The target was the probable glycine cleavage system H protein, with the sequence: MGEVPDDLRYTAEHEWVREEGEEVTIGITDFAQNALTEVVWVELPEIGSNVEEMEAFASVESVKSVSEIYAPVAGSVSNINQSLEESPEKINEDPYGSGWICKITVHGGLNPDILLDAASYSALIED

The starting minibinder had the sequence: PTLMEKVRRLIELFYNGEVPLEEALERARELMRELSRINKEMAGKGSSEESRRERRKIKVMLINLMVHTKLRMKEEGIPIDQEASAEERRKRNQ

Predicted structure:
Amino acid sequence: MGEVPDDLRYTAEHEWVREEGEEVTIGITDFAQNALTEVVWVELPEIGSNVEEMEAFASVESVKSVSEIYAPVAGSVSNINQSLEESPEKINEDPYGSGWICKITVHGGLNPDILLDAASYSALIED
Amino acid sequence: PTLMEKVRRLIELFYNGEVPLEEALERARELMRELSRINKEMAGKGSSEESRRERRKIKVMLINLMVHTKLRMKEEGIPIDQEASAEERRKRNQ
């Protein structure tokens, strides 16, 4: 049901997480961008803001709908993909690469109770 | 105990192997139904963002648990929905 890279973690709300030390990169999955169809706008968070696990902190607007993006970790926003302001279609074209949304400096580590490995996420979206 | 406490306890029992897989799945489904009832009650009252965030987190935790439970059941050859017959599935159109 779409690409699921084996080196990432995922939420049941279709966010992906790439771990790099104390920082994570976050985006939405290939499954999610397919369900949204053409993305036309992304509401990015502010650098420096704090987020709680599963807090709505960003959003993606497509031709059909608006979906909130929930924080997969507690932490503080360390970077945003400003290119999405002019090129939101990167989320459709390359959701795991140039379609990344933001980076978060993690407070307290990753919570295994809300994150799935690739095999588990693949099982979720095939049901 | 609160819904969050019940969910955390079930997750603990699952990972410690202290509950049969079929029971873990059924209990997770029951907790999901409890969450649904609470969501409907809170929609009628208007609820805080903190309350909505907590319920969203509970939902994600339960989905995670059900996914892991179902995967373990498949590995062990345990039928998931009592292997409803093909005839029964056709009747439900589901």

All structures were computed rather than measured, and every effect on binding is a prediction drawn from them.

The first mutant, R53K with K57L, was expected to bind the target far more weakly than the starting design. On helix 3 of the binder, R53 had rested against target E52, M54 and E55 and hydrogen-bonded to the backbone of target E53, while K57 had formed a salt bridge with target E53 and touched M54. The mutant could not be placed reliably on the target, and this comparison alone did not separate the two substitutions.

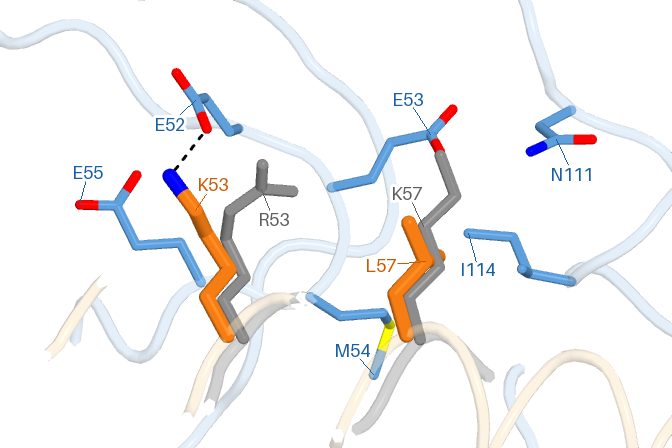
R53K and K57L near target E52, E53, M54 and E55, with old side chains in gray, new ones in orange and target residues in blue. In every panel, a dashed line is a polar contact in that particular model; some don't hold up in repeat predictions, and the text doesn't count them.

Together, R56V and V60Y made for a much worse predicted binder than the starting design. Binder R56 had hydrogen-bonded to the backbone of target M54 and lain against M54 and Y70, and binder V60 had sat among target A12, M54 and I114. No dependable binding mode emerged. Valine lacks the reach of arginine and tyrosine may have been too bulky, so either could have been responsible.

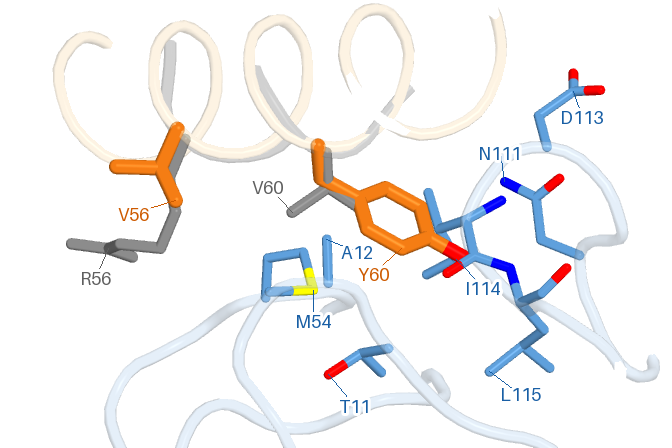
R56V and V60Y, overlaid on the earlier design's pose, near target A12, M54 and I114.

The binder bearing V60T fell far short of the starting design in predicted binding, and its position on the target was uncertain. Threonine is close to valine in size but exchanges a methyl group for a hydroxyl. Burying that polar group among target A12, M54 and I114 was probably costly.

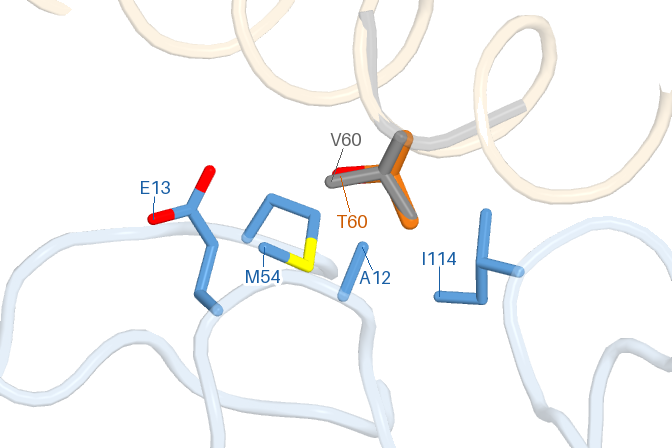
V60T beside target A12, E13, M54 and I114.

The modeled interface for R53N was worse than that of the starting design. Asparagine still touched target E55, but lost the contacts with target E52 and M54 and the hydrogen bond to the E53 backbone. It appeared too short to lie along this acidic loop as arginine had.

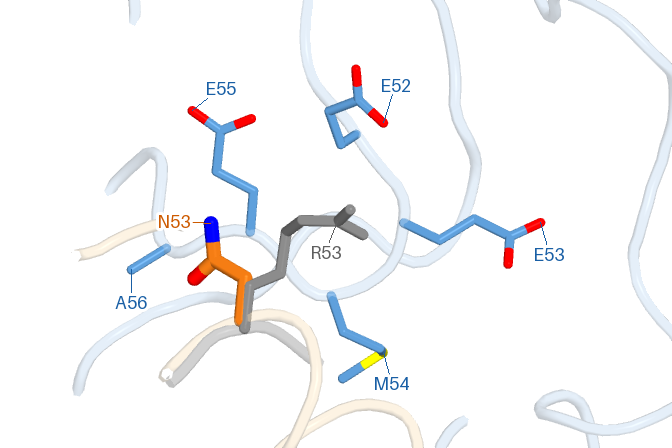
R53N beside the target segment from E52 to A56.

The K57M mutant was expected to bind more tightly than the starting design. Methionine gave up the salt bridge to target E53 but stayed against E53 and M54 and also reached target I114. Nonpolar packing seemed to be worth more here than the charge pair, even though binder R56 no longer leaned on target M54, nor binder N64 on target I114. This mutant became the best design so far.

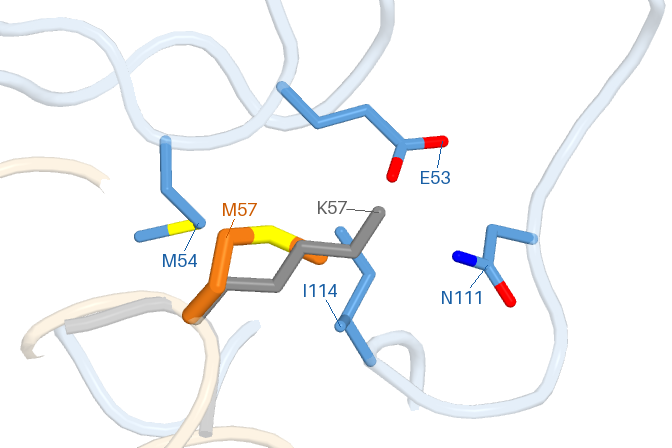
K57M with target E53, M54, N111 and I114.

On that background, V60I made for a worse binder in the predictions. Isoleucine kept target M54 and I114 as neighbors but touched E13 in place of A12, and binder R56 regained its packing against target M54. Since the side chain remained nonpolar, the result suggested a site sensitive to size and shape, with little room for an added carbon.

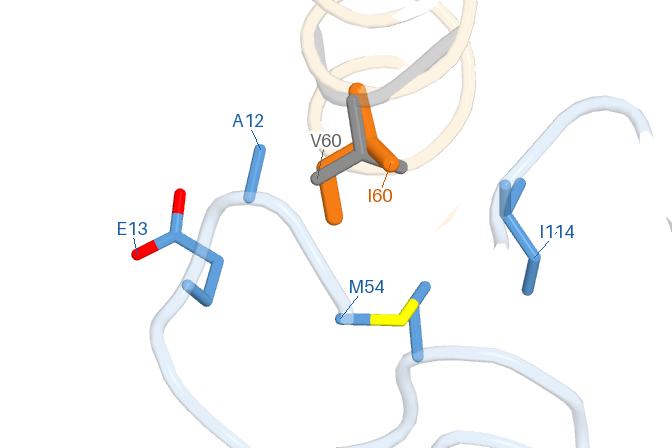
V60I among target A12, E13, M54 and I114.

The binder bearing R56I was predicted to underperform the best design so far by a wide margin, and it found no well-defined position on the target. The isoleucine side chain could not replace the hydrogen bond from arginine to the backbone of target M54, and it may also have been too short to reach target Y70.

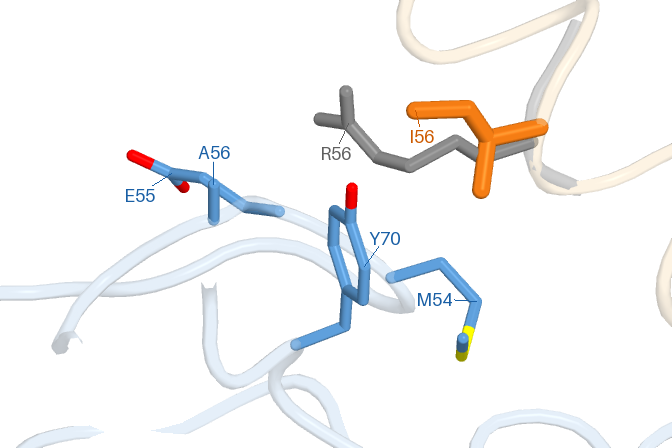
R56I near target M54, E55, A56 and Y70.

For E49A, R53T and M61F combined, the computed interface was far worse than that of the best design so far. Binder E49 had only grazed target A56, whereas R53 had lain along the target's E52 to E55 loop and M61 had contacted target D113. The new complex was too uncertain to interpret. Loss of R53 was a plausible cause, given R53N, but the other substitutions could not be excluded.

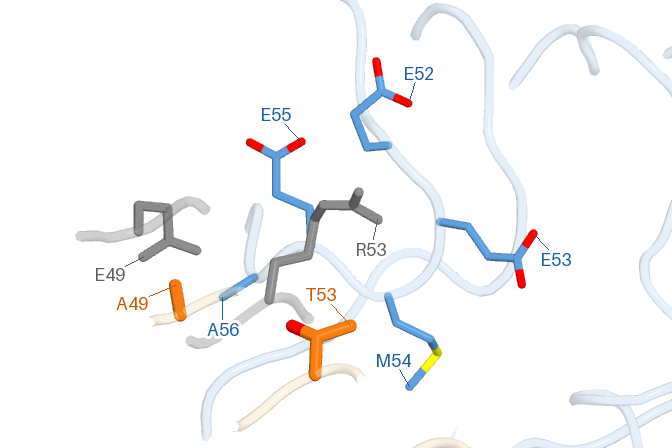
R53T and E49A alongside target residues E52 to A56.

The mutant carrying R56M and M61N was expected to bind much more weakly than the best design so far. Its placement was unreliable, leaving only the old contacts as a guide. Methionine could not donate the hydrogen bond that binder R56 had made to target M54, and asparagine offered less reach than binder M61 toward target D113. Their separate contributions remained unknown.

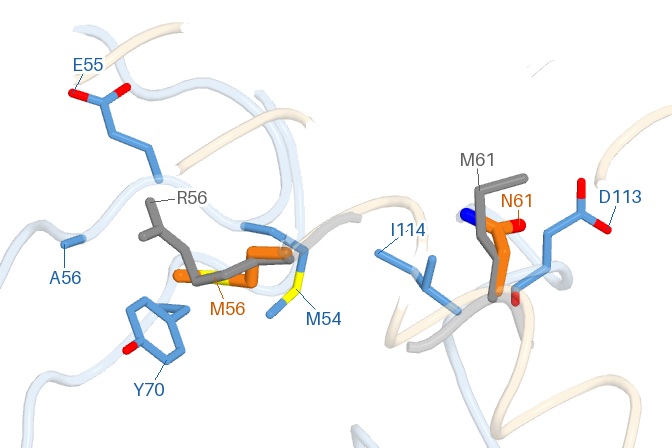
R56M and M61N, superimposed on the earlier design's pose, with target M54, Y70 and D113.

The combination of K59R, I63T and K70F made for a far poorer predicted binder. Binder K59 had formed a salt bridge with target E13, I63 had nestled against target A12 and L124, and K70 had just brushed target D127. No trustworthy arrangement was obtained. Arginine preserved the charge at position 59, so the smaller, more polar threonine at a nonpolar contact was a reasonable suspect, although it was not tested alone.

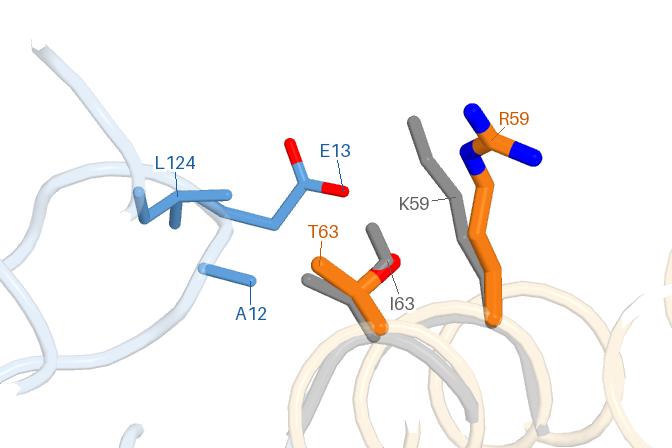
K59R and I63T, laid over the earlier design's pose, near target A12, E13 and L124.

In the models, the binder bearing R53Q greatly underperformed the best design so far and had no settled position on the target. Glutamine is longer than asparagine and can donate hydrogen bonds, but it lacks the charged, flat guanidinium group of arginine. That group probably mattered beside target E52, E53 and E55.

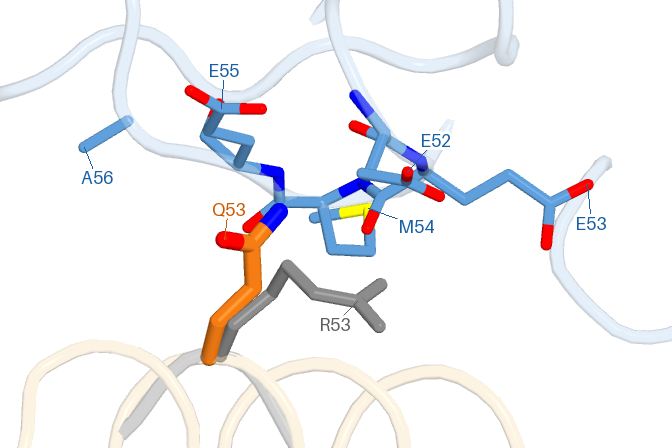
R53Q, overlaid on the earlier design's pose, beside target residues E52 to A56.

The predicted interface for I11A was worse than that of the best design so far. From binder helix 1, I11 had touched target D113, whereas alanine made no lasting contact. Binder N64 also lost its packing against target D113 and a hydrogen bond to the P112 backbone, while regaining contact with I114. A larger side chain at position 11 may therefore have helped to seat this target loop against the binder.

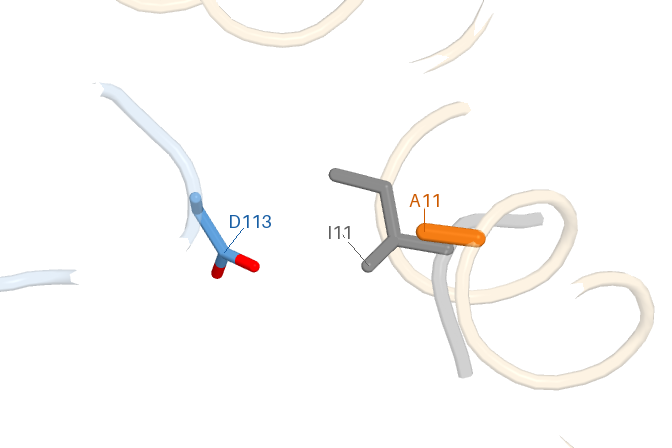
I11A opposite target D113.

The M57L mutant was expected to bind more tightly than the best design so far, and it was carried forward. Leucine kept the contacts with target M54 and I114 and let go of target E53, against which binder R53 now packed. Its compact, branched shape may have fitted the nonpolar patch better. This design differed from the first mutant only in having arginine rather than lysine at position 53, which pointed to R53K as the source of that earlier decline.

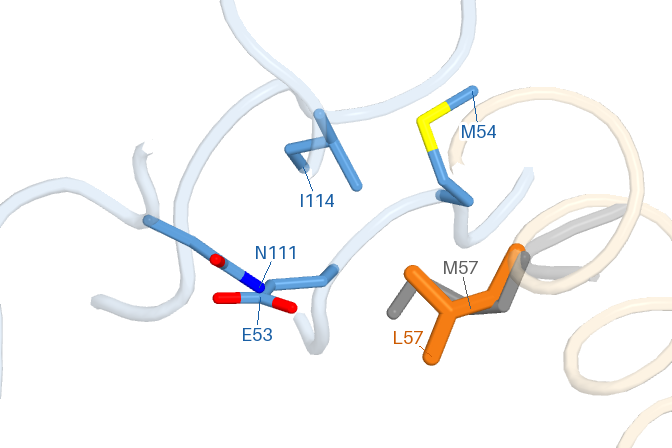
M57L with target E53, M54, N111 and I114.

Introduced together, I11R, K40E and Q82E made for a better predicted binder, and all were kept. Binder R11 preserved the packing against target D113 and added a salt bridge to it. Neither position 40 on helix 2 nor position 82 on helix 4 held a steady target contact, before or after. Elsewhere on helix 4, R89 gained packing and a salt bridge with target D127, although binder E88 also came near that like charge. The new charge pairs could explain the gain, but no single substitution could be credited.

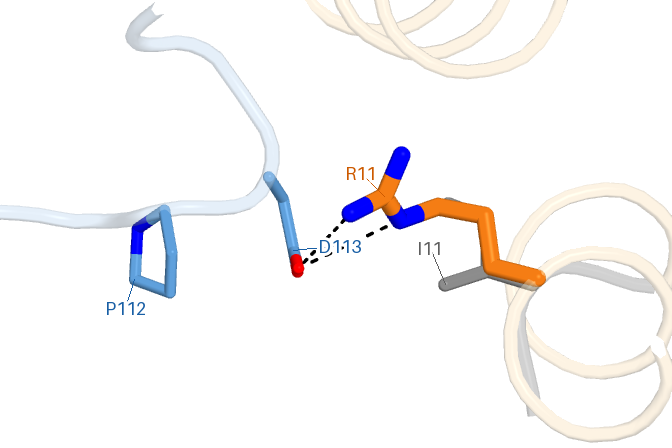
I11R next to target P112 and D113.

The binder bearing E49R and K91L outperformed the best design so far in the predictions and replaced it. Where glutamate had merely skimmed target A56, R49 formed a salt bridge with target E55. Binder R56 traded its hydrogen bond to the backbone of target M54 for one to target Y70, and again lay against M54. Position 91 on helix 4 had no persistent contact with either side chain. Charge reversal beside the acidic loop was thus the likelier explanation, though it was not isolated.

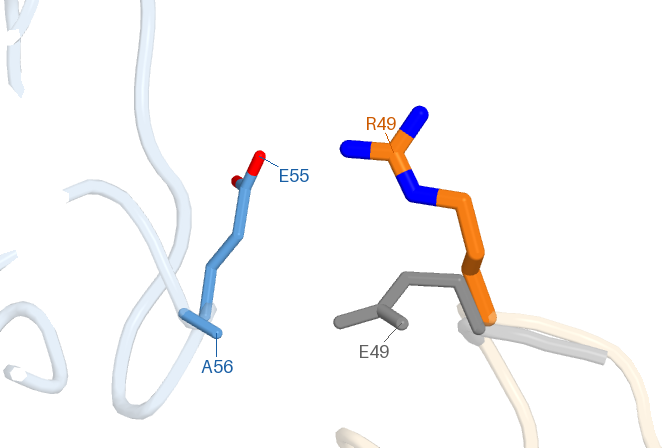
E49R near target E55 and A56.

The computed interface for K59A was about equal to that of the best design so far, so K59 was retained. Alanine lost the salt bridge to target E13 and made no stable contact in its place. That charge pair apparently contributed little, perhaps because water solvated its partners about as well as they stabilized each other.

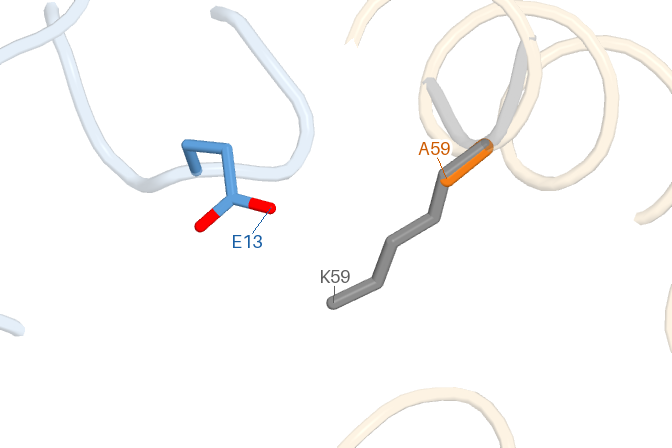
K59A opposite target E13.

The best design overall carried I11R, K40E, E49R, K57L, Q82E and K91L. It was predicted to bind far better than the starting design, through a confidently modeled interface, and had the sequence: PTLMEKVRRLRELFYNGEVPLEEALERARELMRELSRINEEMAGKGSSRESRRERRLIKVMLINLMVHTKLRMKEEGIPIDEEASAEERRLRNQ

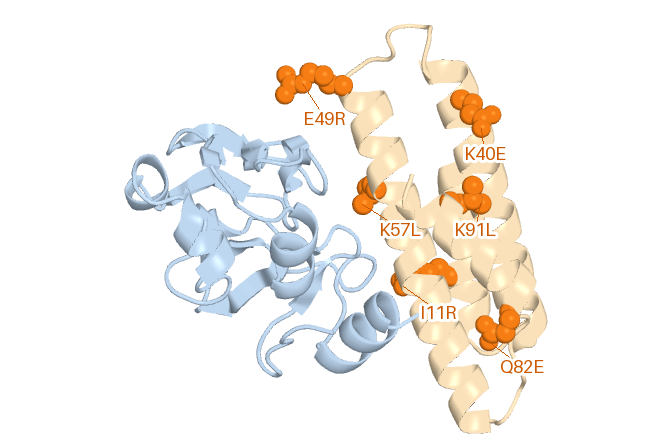
The whole final complex, with the target in pale blue, the binder in pale orange and side chains that differ from the start as orange spheres.

The predictions favored an interface carried by binder helix 3, with a closely fitted nonpolar center. Valine was preferred at position 60, among target A12, M54 and I114. At position 57, beside target M54, leucine did better than methionine, and methionine better than lysine. Farther along, binder I63, V67 and L71 covered target A12 and the helix bearing S120, A123 and L124, while binder M61 touched target D113 and N64 hydrogen-bonded to the backbone of that loop. None of these was varied alone.

Around this center, the models favored arginine at position 53, along the target's acidic loop, and at position 56, against target M54 and Y70. Arginines at positions 11 and 49, facing target D113 and E55, accompanied further gains, and binder K70, R89 and R92 paired with target D127 in the final complex. Salt bridges were not uniformly valuable, since those from binder K57 and K59 were dispensable. The predictions argued against replacing R53, even with lysine, against nonpolar replacements for R56, against a polar or larger side chain at position 60, and against trimming position 11 to alanine.